The chemical problem at this site is that exposed hydrophobic side chains, on a helix and a neighbouring strand, sit among charged residues and open backbone groups. A binder has to cover the greasy part without leaving the polar groups around it short of partners. The target was a bacterial ATP-binding protein, possibly just one domain of it, and the binder was an antibody Fv.

Target sequence: MDIRIGVSDTPKEITVELSDKTDLKKLKKDIDSALSQETTLFWFTDTKGRQVGIPTNKIAYVDIGAAGSGNPVGFS

Starting design: VH: EVQLVQSGAEVKKPGESLKISCKGSGYDFTHNAIAWVRQMPGKGLEWMGMILLSLGWTRYSPSFQGQVTISADKSITTAYLQWSSLKASDTAMYYCARKDGILGRSLAYWGQGTLVTVSS VL: DIVMTQTPLSSPVTLGQPASISCRSSQSLLDSDGITYLSWLQQRPGQPPRLLIYKASNRASGVPDRFSGSGAGTDFTLKISRVEAEDVGVYYCMQSLRRRGTFGGGTKVEIK

Predicted complex (target, then binder):
Amino acid sequence: MDIRIGVSDTPKEITVELSDKTDLKKLKKDIDSALSQETTLFWFTDTKGRQVGIPTNKIAYVDIGAAGSGNPVGFS
Amino acid sequence: EVQLVQSGAEVKKPGESLKISCKGSGYDFTHNAIAWVRQMPGKGLEWMGMILLSLGWTRYSPSFQGQVTISADKSITTAYLQWSSLKASDTAMYYCARKDGILGRSLAYWGQGTLVTVSS
Amino acid sequence: DIVMTQTPLSSPVTLGQPASISCRSSQSLLDSDGITYLSWLQQRPGQPPRLLIYKASNRASGVPDRFSGSGAGTDFTLKISRVEAEDVGVYYCMQSLRRRGTFGGGTKVEIK
């Protein structure tokens, strides 16, 4: 499944492909914790084992797209 | 165009609950943060708290932590500011404003304000 | 929290003359991304606040070029080169370096 992350100061999204077995409740809880604790980076590990670090103070939004989409859908 | 439309003025008594609203239009509501700002009569601006709408994550200033609740309903593009028990000292103008990441996370768009009067 | 201190509290000015408003932060507003997270707001009488300046020196859309922002680190200035009647109001600096923002105390600009 694709996660789209909006980053402050740019209109570009970062897209990370995660396993369809990803525990979304835990993921949201981990993001909430990182924001609240003001950690420097939040790390995603994609399906290819690549690590993507996002500065927590620059997270503008996190969208969960349809599985295998890769496109930013649901802008309204 | 970006618009934030707030609910109308309120006259309340101490101890009553209140929930005021901020409806956004003309932008992707879920991709932004909304801040709430208090202005007591004749006083300056006070930053109360914010919500990241996509995540529902909130951050409060220390003086407002536990005093108010910030929430949102994404399905109707609306953010809320809520008191469980109003005090006379809550009499103020309340603004919502949208944070804009491209503009240095500044408060680029403002609602018209909601005047809350709390008196016995 | 980051404390924002504005001076003066009131700035009476003759029409057509310059005005200068100072803002000092308790810590640097320059982040590791090279951006200075300082903005200026204008609040005209009876109106909501309006964004004037973002990132210390950039004018927001529709803001006249008589408004300019400058400064770095902890010391910032808003200048109005030639004050007009419509510029009467209260001006606030604000930091957005932290998610928990803070405002300066405000500076009232008025015509004498």

All structures and binding effects here were computed, and none was measured. Numbering runs sequentially along each chain and follows no antibody scheme. Binder residues carry VH or VL, and all others belong to the target. Each trial was made on the best design so far, called the reference.

Trial 1 was VH p.Tyr27Phe, in CDR-H1, and the predicted outcome for target engagement was an improvement. The tyrosine had only grazed Ser76, and the phenylalanine kept no steady contact. VL Asp33 gained packing against Lys58, but the contacts did not really explain why removing the hydroxyl helped. The variant became the reference.

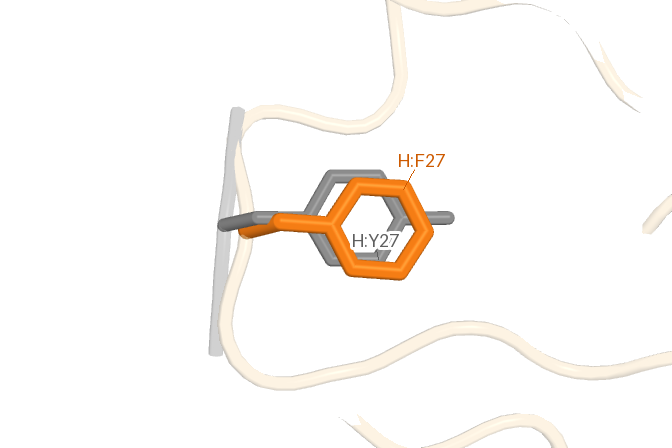
VH p.Tyr27Phe is shown with the old side chain gray and the new one orange; target residues, blue in these close-ups, are too distant to appear here. Dashes in these pictures mark polar contacts in a single prediction; some don't hold up in repeat predictions, and the text doesn't count them.

In trial 2, VH p.Arg105Thr in CDR-H3 was predicted to impair binding severely. The arginine had hydrogen-bonded to the backbone of Asn57, and the variant could not be placed reliably on the target. Threonine was presumably too short to reach that backbone, and the arginine stayed.

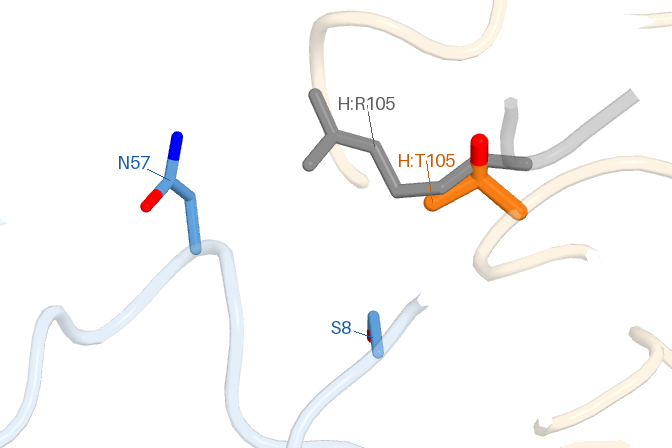
VH p.Arg105Thr is shown with target Ser8 and Asn57.

Trial 3 put VH p.Leu55Tyr into CDR-H2, and the modelled grip was far looser than before. The leucine had rested against Ile31 and Val62, spanning helix and strand, while its backbone hydrogen-bonded to Lys28. No convincing complex emerged with tyrosine, whose larger, polar-tipped ring may have fitted this aliphatic patch poorly. It was dropped.

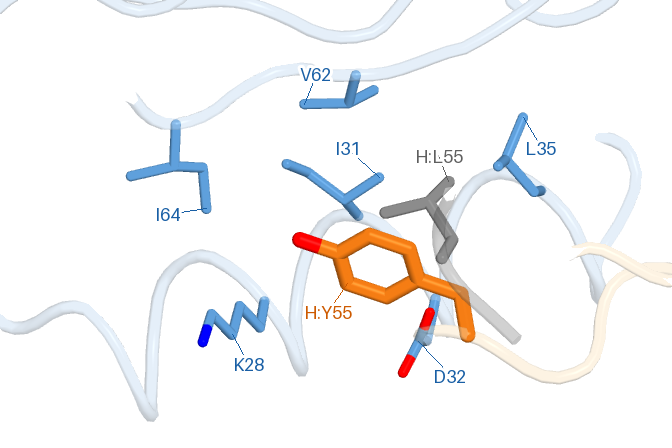
VH p.Leu55Tyr is shown with target Lys28, Ile31, Asp32, Leu35, Val62 and Ile64.

As for trial 4, VH p.Leu55Val, the Fv ended up binding worse in the prediction. Valine still touched Val62, but the Ile31 contact and the Lys28 bond were gone. Elsewhere, VH Leu52 gained packing on Leu35, and Glu38 traded its salt bridge with VH Arg59 for contacts with VL Arg98 and VL Arg99. VL Tyr37 also lost a hydrogen bond to Asp9. Reach apparently mattered as well as hydrophobicity, and leucine was retained.

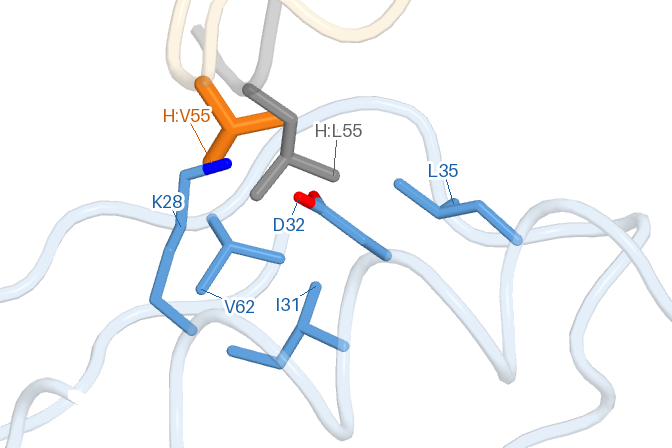
VH p.Leu55Val is shown with target Lys28, Ile31, Asp32, Leu35 and Val62.

Trial 5 was VH p.Asn32His, in CDR-H1, and its computed outcome was a gain in binding. Neither residue held a steady target contact. However, VH Ser54 gained a backbone-to-backbone hydrogen bond with Phe75, while VH His31 stopped packing against Asp63, and VL Asp33 against Lys58. The benefit was probably indirect, perhaps through loop shape. The mutation was carried forward.

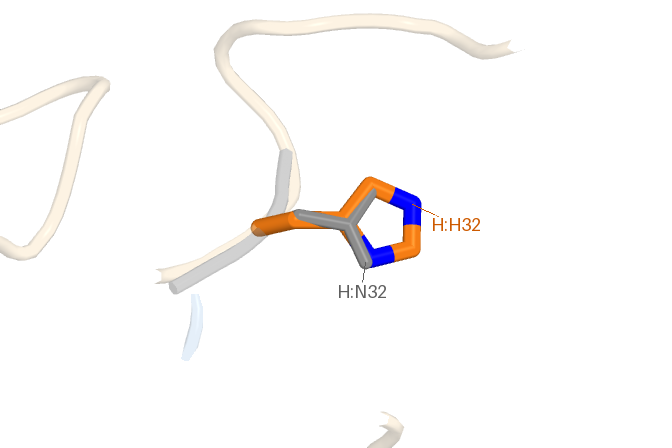
VH p.Asn32His is shown with no target residue near enough to draw.

In trial 6, VH p.Trp57Ile in CDR-H2 was expected to weaken binding greatly. The tryptophan had lain along the helix at Asp32 and Leu35 and hydrogen-bonded to Ser36. Isoleucine kept that packing and added Ile31, but had no side-chain donor for Ser36. VH Arg59 swapped its bond to the Ser36 backbone for bonds to Asp32, and the loop lost its Phe75 contacts. The indole's broad face and NH likely both counted, and the reference stood.

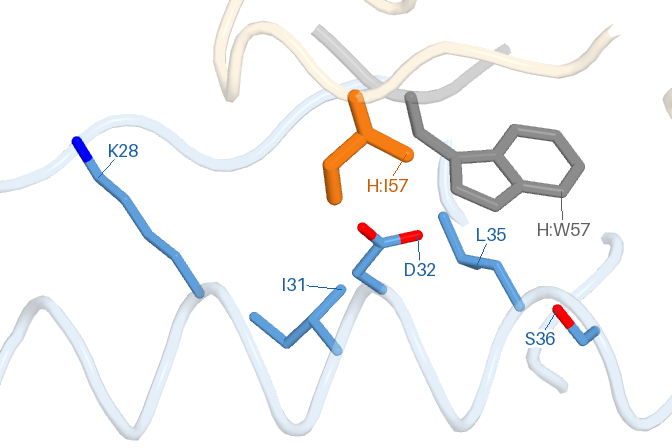
VH p.Trp57Ile is shown with target Lys28, Ile31, Asp32, Leu35 and Ser36.

Trial 7, VH p.Ser54Lys in CDR-H2, left the predicted grip much looser. The serine had tucked against Tyr61 and hydrogen-bonded to the backbones of Val62 and Phe75. The lysine variant had no dependable binding pose and was discarded. A long, charged chain probably could not replace a small hydroxyl so close to the strand.

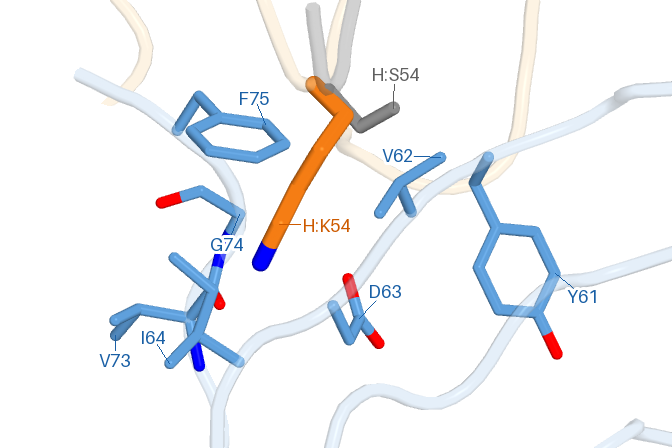
VH p.Ser54Lys is laid onto the earlier design's pose, near target Tyr61, Val62, Asp63 and Phe75.

With trial 8, VH p.Leu55Gly + VH p.Gly104Arg, the Fv was modelled as binding far worse. The first mutation removed the side chain then touching Ile31, Val62 and Phe75. The second put a bulky residue into CDR-H3 where glycine had just brushed Asp9. No trustworthy complex resulted, and the pair was rejected. Lost hydrophobic packing would fit the valine result, but either change could have done the damage.

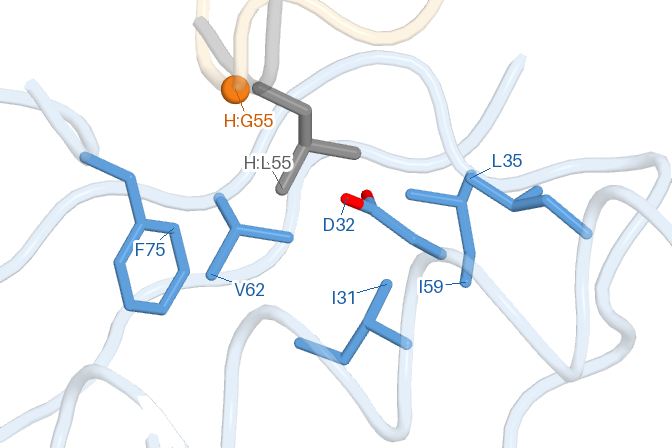
VH p.Leu55Gly is laid onto the earlier design's pose, near target Ile31, Leu35, Val62 and Phe75.

Trial 9 was VH p.Arg59Trp, in CDR-H2, and the predicted outcome was a large loss of engagement. The arginine had formed a salt bridge with Glu38 and a hydrogen bond to the Ser36 backbone. The variant's placement was uncertain, but a neutral ring would be unable to preserve that charge pairing. Arginine was kept.

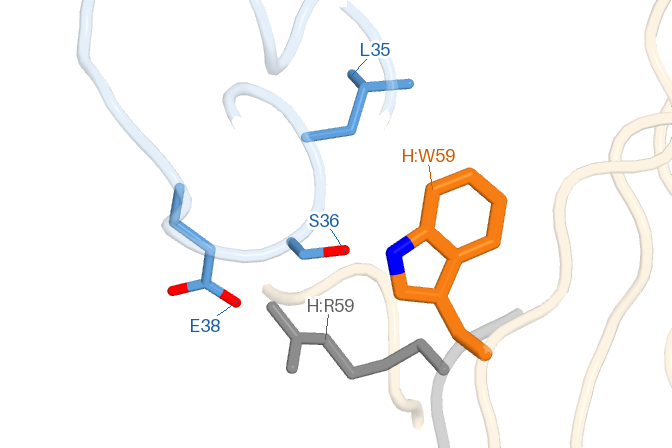
VH p.Arg59Trp is shown with target Leu35, Ser36 and Glu38.

In trial 10, VH p.Ser54Asn + VH p.Ile102Val was computed to impair binding badly. The serine had fitted against Tyr61 and the Val62 backbone, whereas the CDR-H3 isoleucine only skimmed Asp9 in this reference. No reliable pose was found, and neither mutation was kept. Crowding at the strand was a plausible cause, although the asparagine was not tested alone.

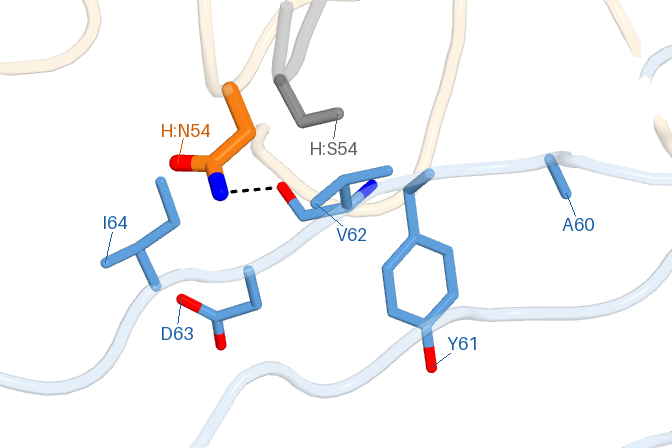
VH p.Ser54Asn is shown with target Ala60, Tyr61, Val62, Asp63 and Ile64.

Trial 11 combined VH p.His31Ser + VL p.Tyr37His, and the modelled hold was far weaker than before. In CDR-H1, the histidine had packed against Tyr61 and hydrogen-bonded to Asp63. In CDR-L1, the tyrosine had hydrogen-bonded to Asp9. Both replacements were shorter and may have fallen short of these carboxylates, but their effects could not be separated. The variant lacked a credible pose and was set aside.

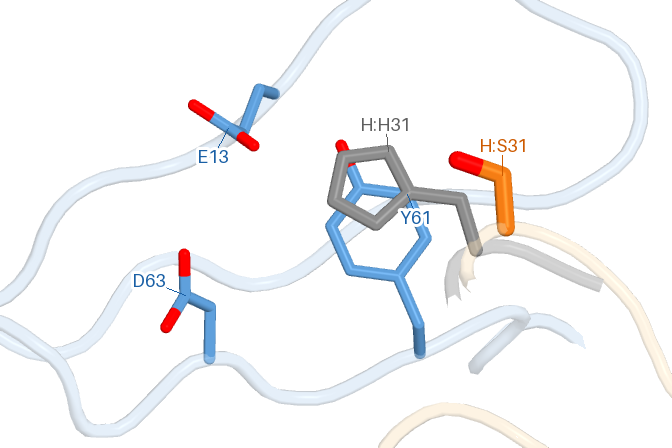
VH p.His31Ser is shown with target Glu13, Tyr61 and Asp63.

As for trial 12, VH p.Ser54Arg, predicted binding ended up far worse. The serine's close fit against Tyr61 and Val62 gave way to a complex that could not be modelled with confidence. Together with the lysine result, this suggested little room beside the strand, and serine remained.

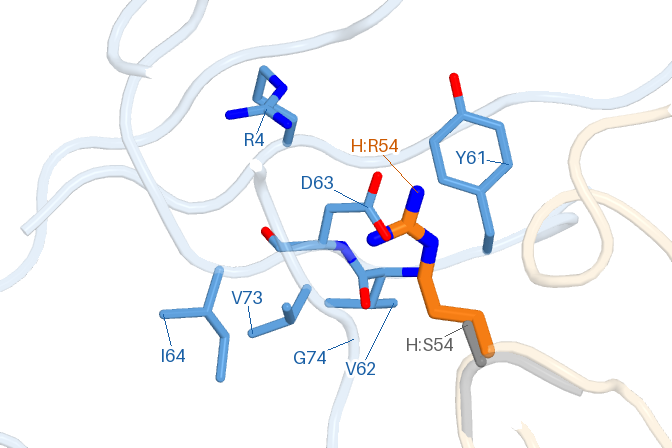
VH p.Ser54Arg is laid onto the earlier design's pose, near target Arg4, Tyr61, Val62 and Asp63.

Trial 13 was VH p.Gly101Asn + VH p.Ile102Met, in CDR-H3, and the computed outcome was better engagement. The asparagine preserved glycine's backbone-to-backbone hydrogen bond with Asp9. Where isoleucine had hardly reached Asp9, methionine lay across Asp9, Thr10 and Pro11. VH Arg105 gained packing and a hydrogen bond at Ser8, and VL Asp33 no longer sat close to the like-charged Asp9, although VH Arg59 lost its Ser36 bond. Flexible methionine may have followed the target loop better, but neither mutation was isolated. Both entered the reference.

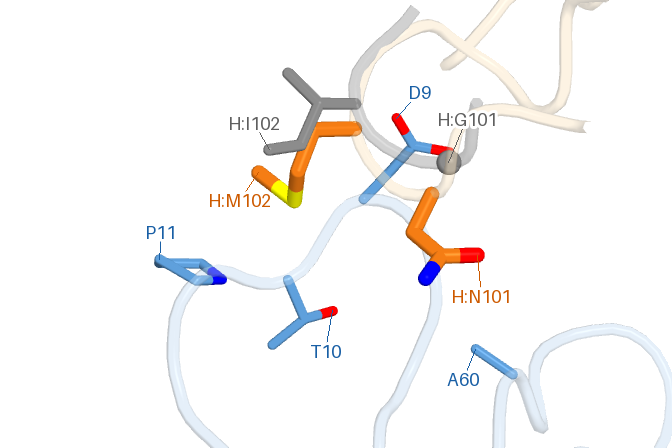
VH p.Gly101Asn + VH p.Ile102Met is shown with target Asp9, Thr10, Pro11 and Ala60.

In trial 14, VH p.Asp28Asn in CDR-H1 made no real difference to predicted binding. Neither side chain engaged the target steadily, so this charge seemed unimportant. The bond from VH Arg105 to Ser8 disappeared without evident cost, and the reference was unchanged.

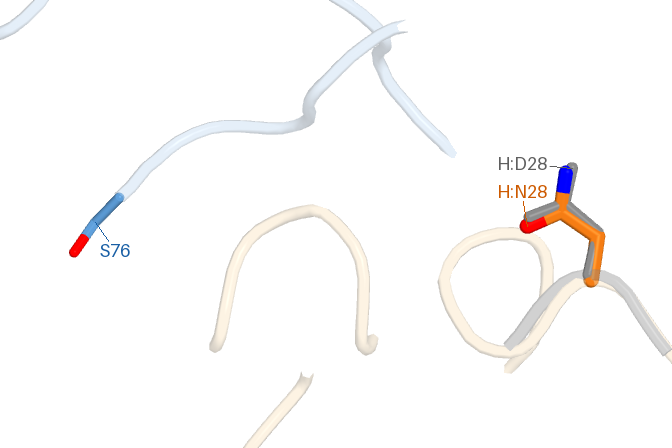
VH p.Asp28Asn is shown with target Ser76.

Trial 15, VH p.Asn101Tyr, gave a modelled grip about as tight as before. Tyrosine kept the backbone bond to Asp9 and added packing against Ser8 and Ala60, while VL Lys55 gained packing on Asp9. In exchange, VH Arg105 stopped packing against Ser8, and VL Arg99 against Asn57. These changes may have cancelled out, and asparagine stayed.

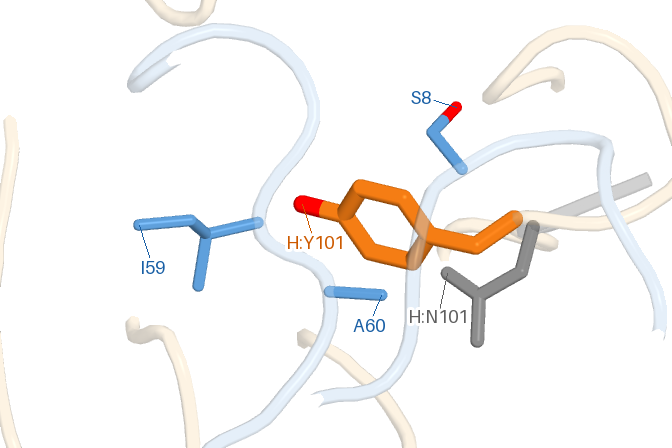
VH p.Asn101Tyr is shown with target Ser8, Ile59 and Ala60.

With trial 16, VH p.Leu55Tyr + VL p.Tyr37His, the Fv ended up binding far worse in the model. The new VH tyrosine touched Ile31 and Asp32 and hydrogen-bonded to the latter, but gave up leucine's contacts with Val62 and Lys28. The VL position only brushed Asp9 and Lys58 before and after. VH Arg105 also lost its Ser8 bond and came near the like-charged Lys58. Since the VH mutation had been very harmful alone in trial 3, it was the likelier cause. The pair was dropped.

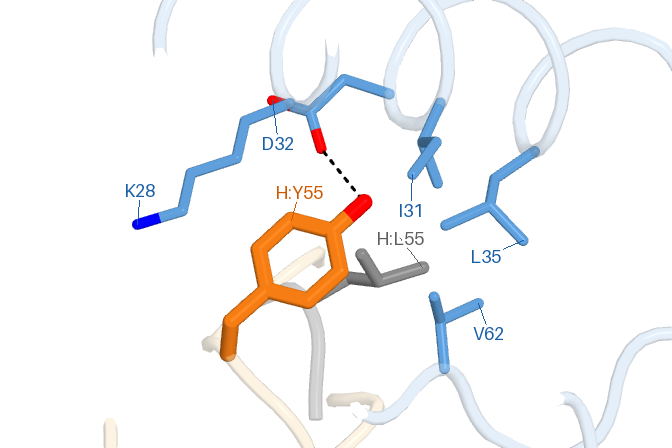
VH p.Leu55Tyr is shown with target Lys28, Ile31, Asp32, Leu35 and Val62.

Trial 17 was VH p.Leu103His, in CDR-H3, and the predicted outcome was essentially no change. A glancing contact with Asp9 became a backbone hydrogen bond, while VH Arg105 lost its bond to Ser8. That looked like an even trade, and the mutation was not adopted.

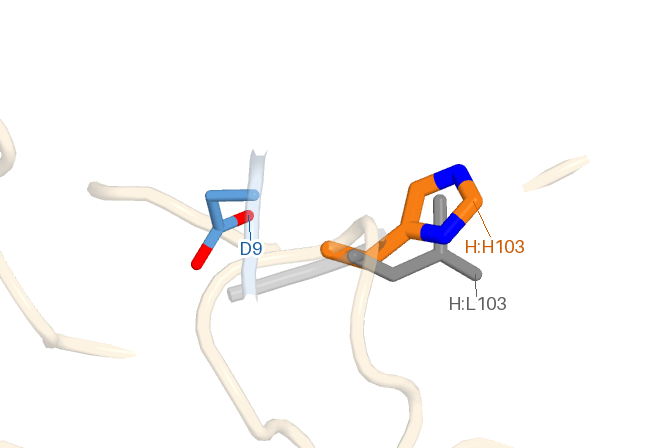
VH p.Leu103His is shown with target Asp9.

The best design was therefore the one from trial 13, carrying VH p.Tyr27Phe + VH p.Asn32His + VH p.Gly101Asn + VH p.Ile102Met. It was predicted to bind far better than the start, with a confidently modelled interface.

Final design: VH: EVQLVQSGAEVKKPGESLKISCKGSGFDFTHHAIAWVRQMPGKGLEWMGMILLSLGWTRYSPSFQGQVTISADKSITTAYLQWSSLKASDTAMYYCARKDNMLGRSLAYWGQGTLVTVSS VL: DIVMTQTPLSSPVTLGQPASISCRSSQSLLDSDGITYLSWLQQRPGQPPRLLIYKASNRASGVPDRFSGSGAGTDFTLKISRVEAEDVGVYYCMQSLRRRGTFGGGTKVEIK

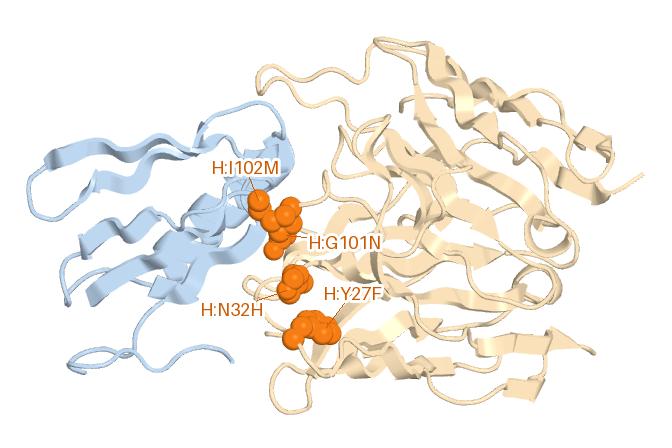
The whole final complex is shown with the target pale blue, the binder pale orange and the side chains that differ from the start as orange spheres.

Overall, the predictions favored preserving CDR-H2: a small serine at VH 54 against the strand, leucine at VH 55 spanning Ile31 and Val62, tryptophan at VH 57 along the helix, and arginine at VH 59 opposite Glu38. They also favored a long hydrogen-bond donor at VH 105 for the Asn57 backbone. Around these, the modelled interface used VH His31 at Tyr61 and Asp63, with salt bridges from VL Asp33 to Lys58 and from VL Lys55 to Asp9.

The predicted gains came from phenylalanine at VH 27 and histidine at VH 32, both outside steady contact, and from VH Asn101 together with VH Met102 along the loop from Asp9 to Pro11. The changes to avoid were long, charged side chains at VH 54, shorter residues or tyrosine at VH 55, and substitutions that removed the polar bonding groups of VH 57, VH 59 or VH 105.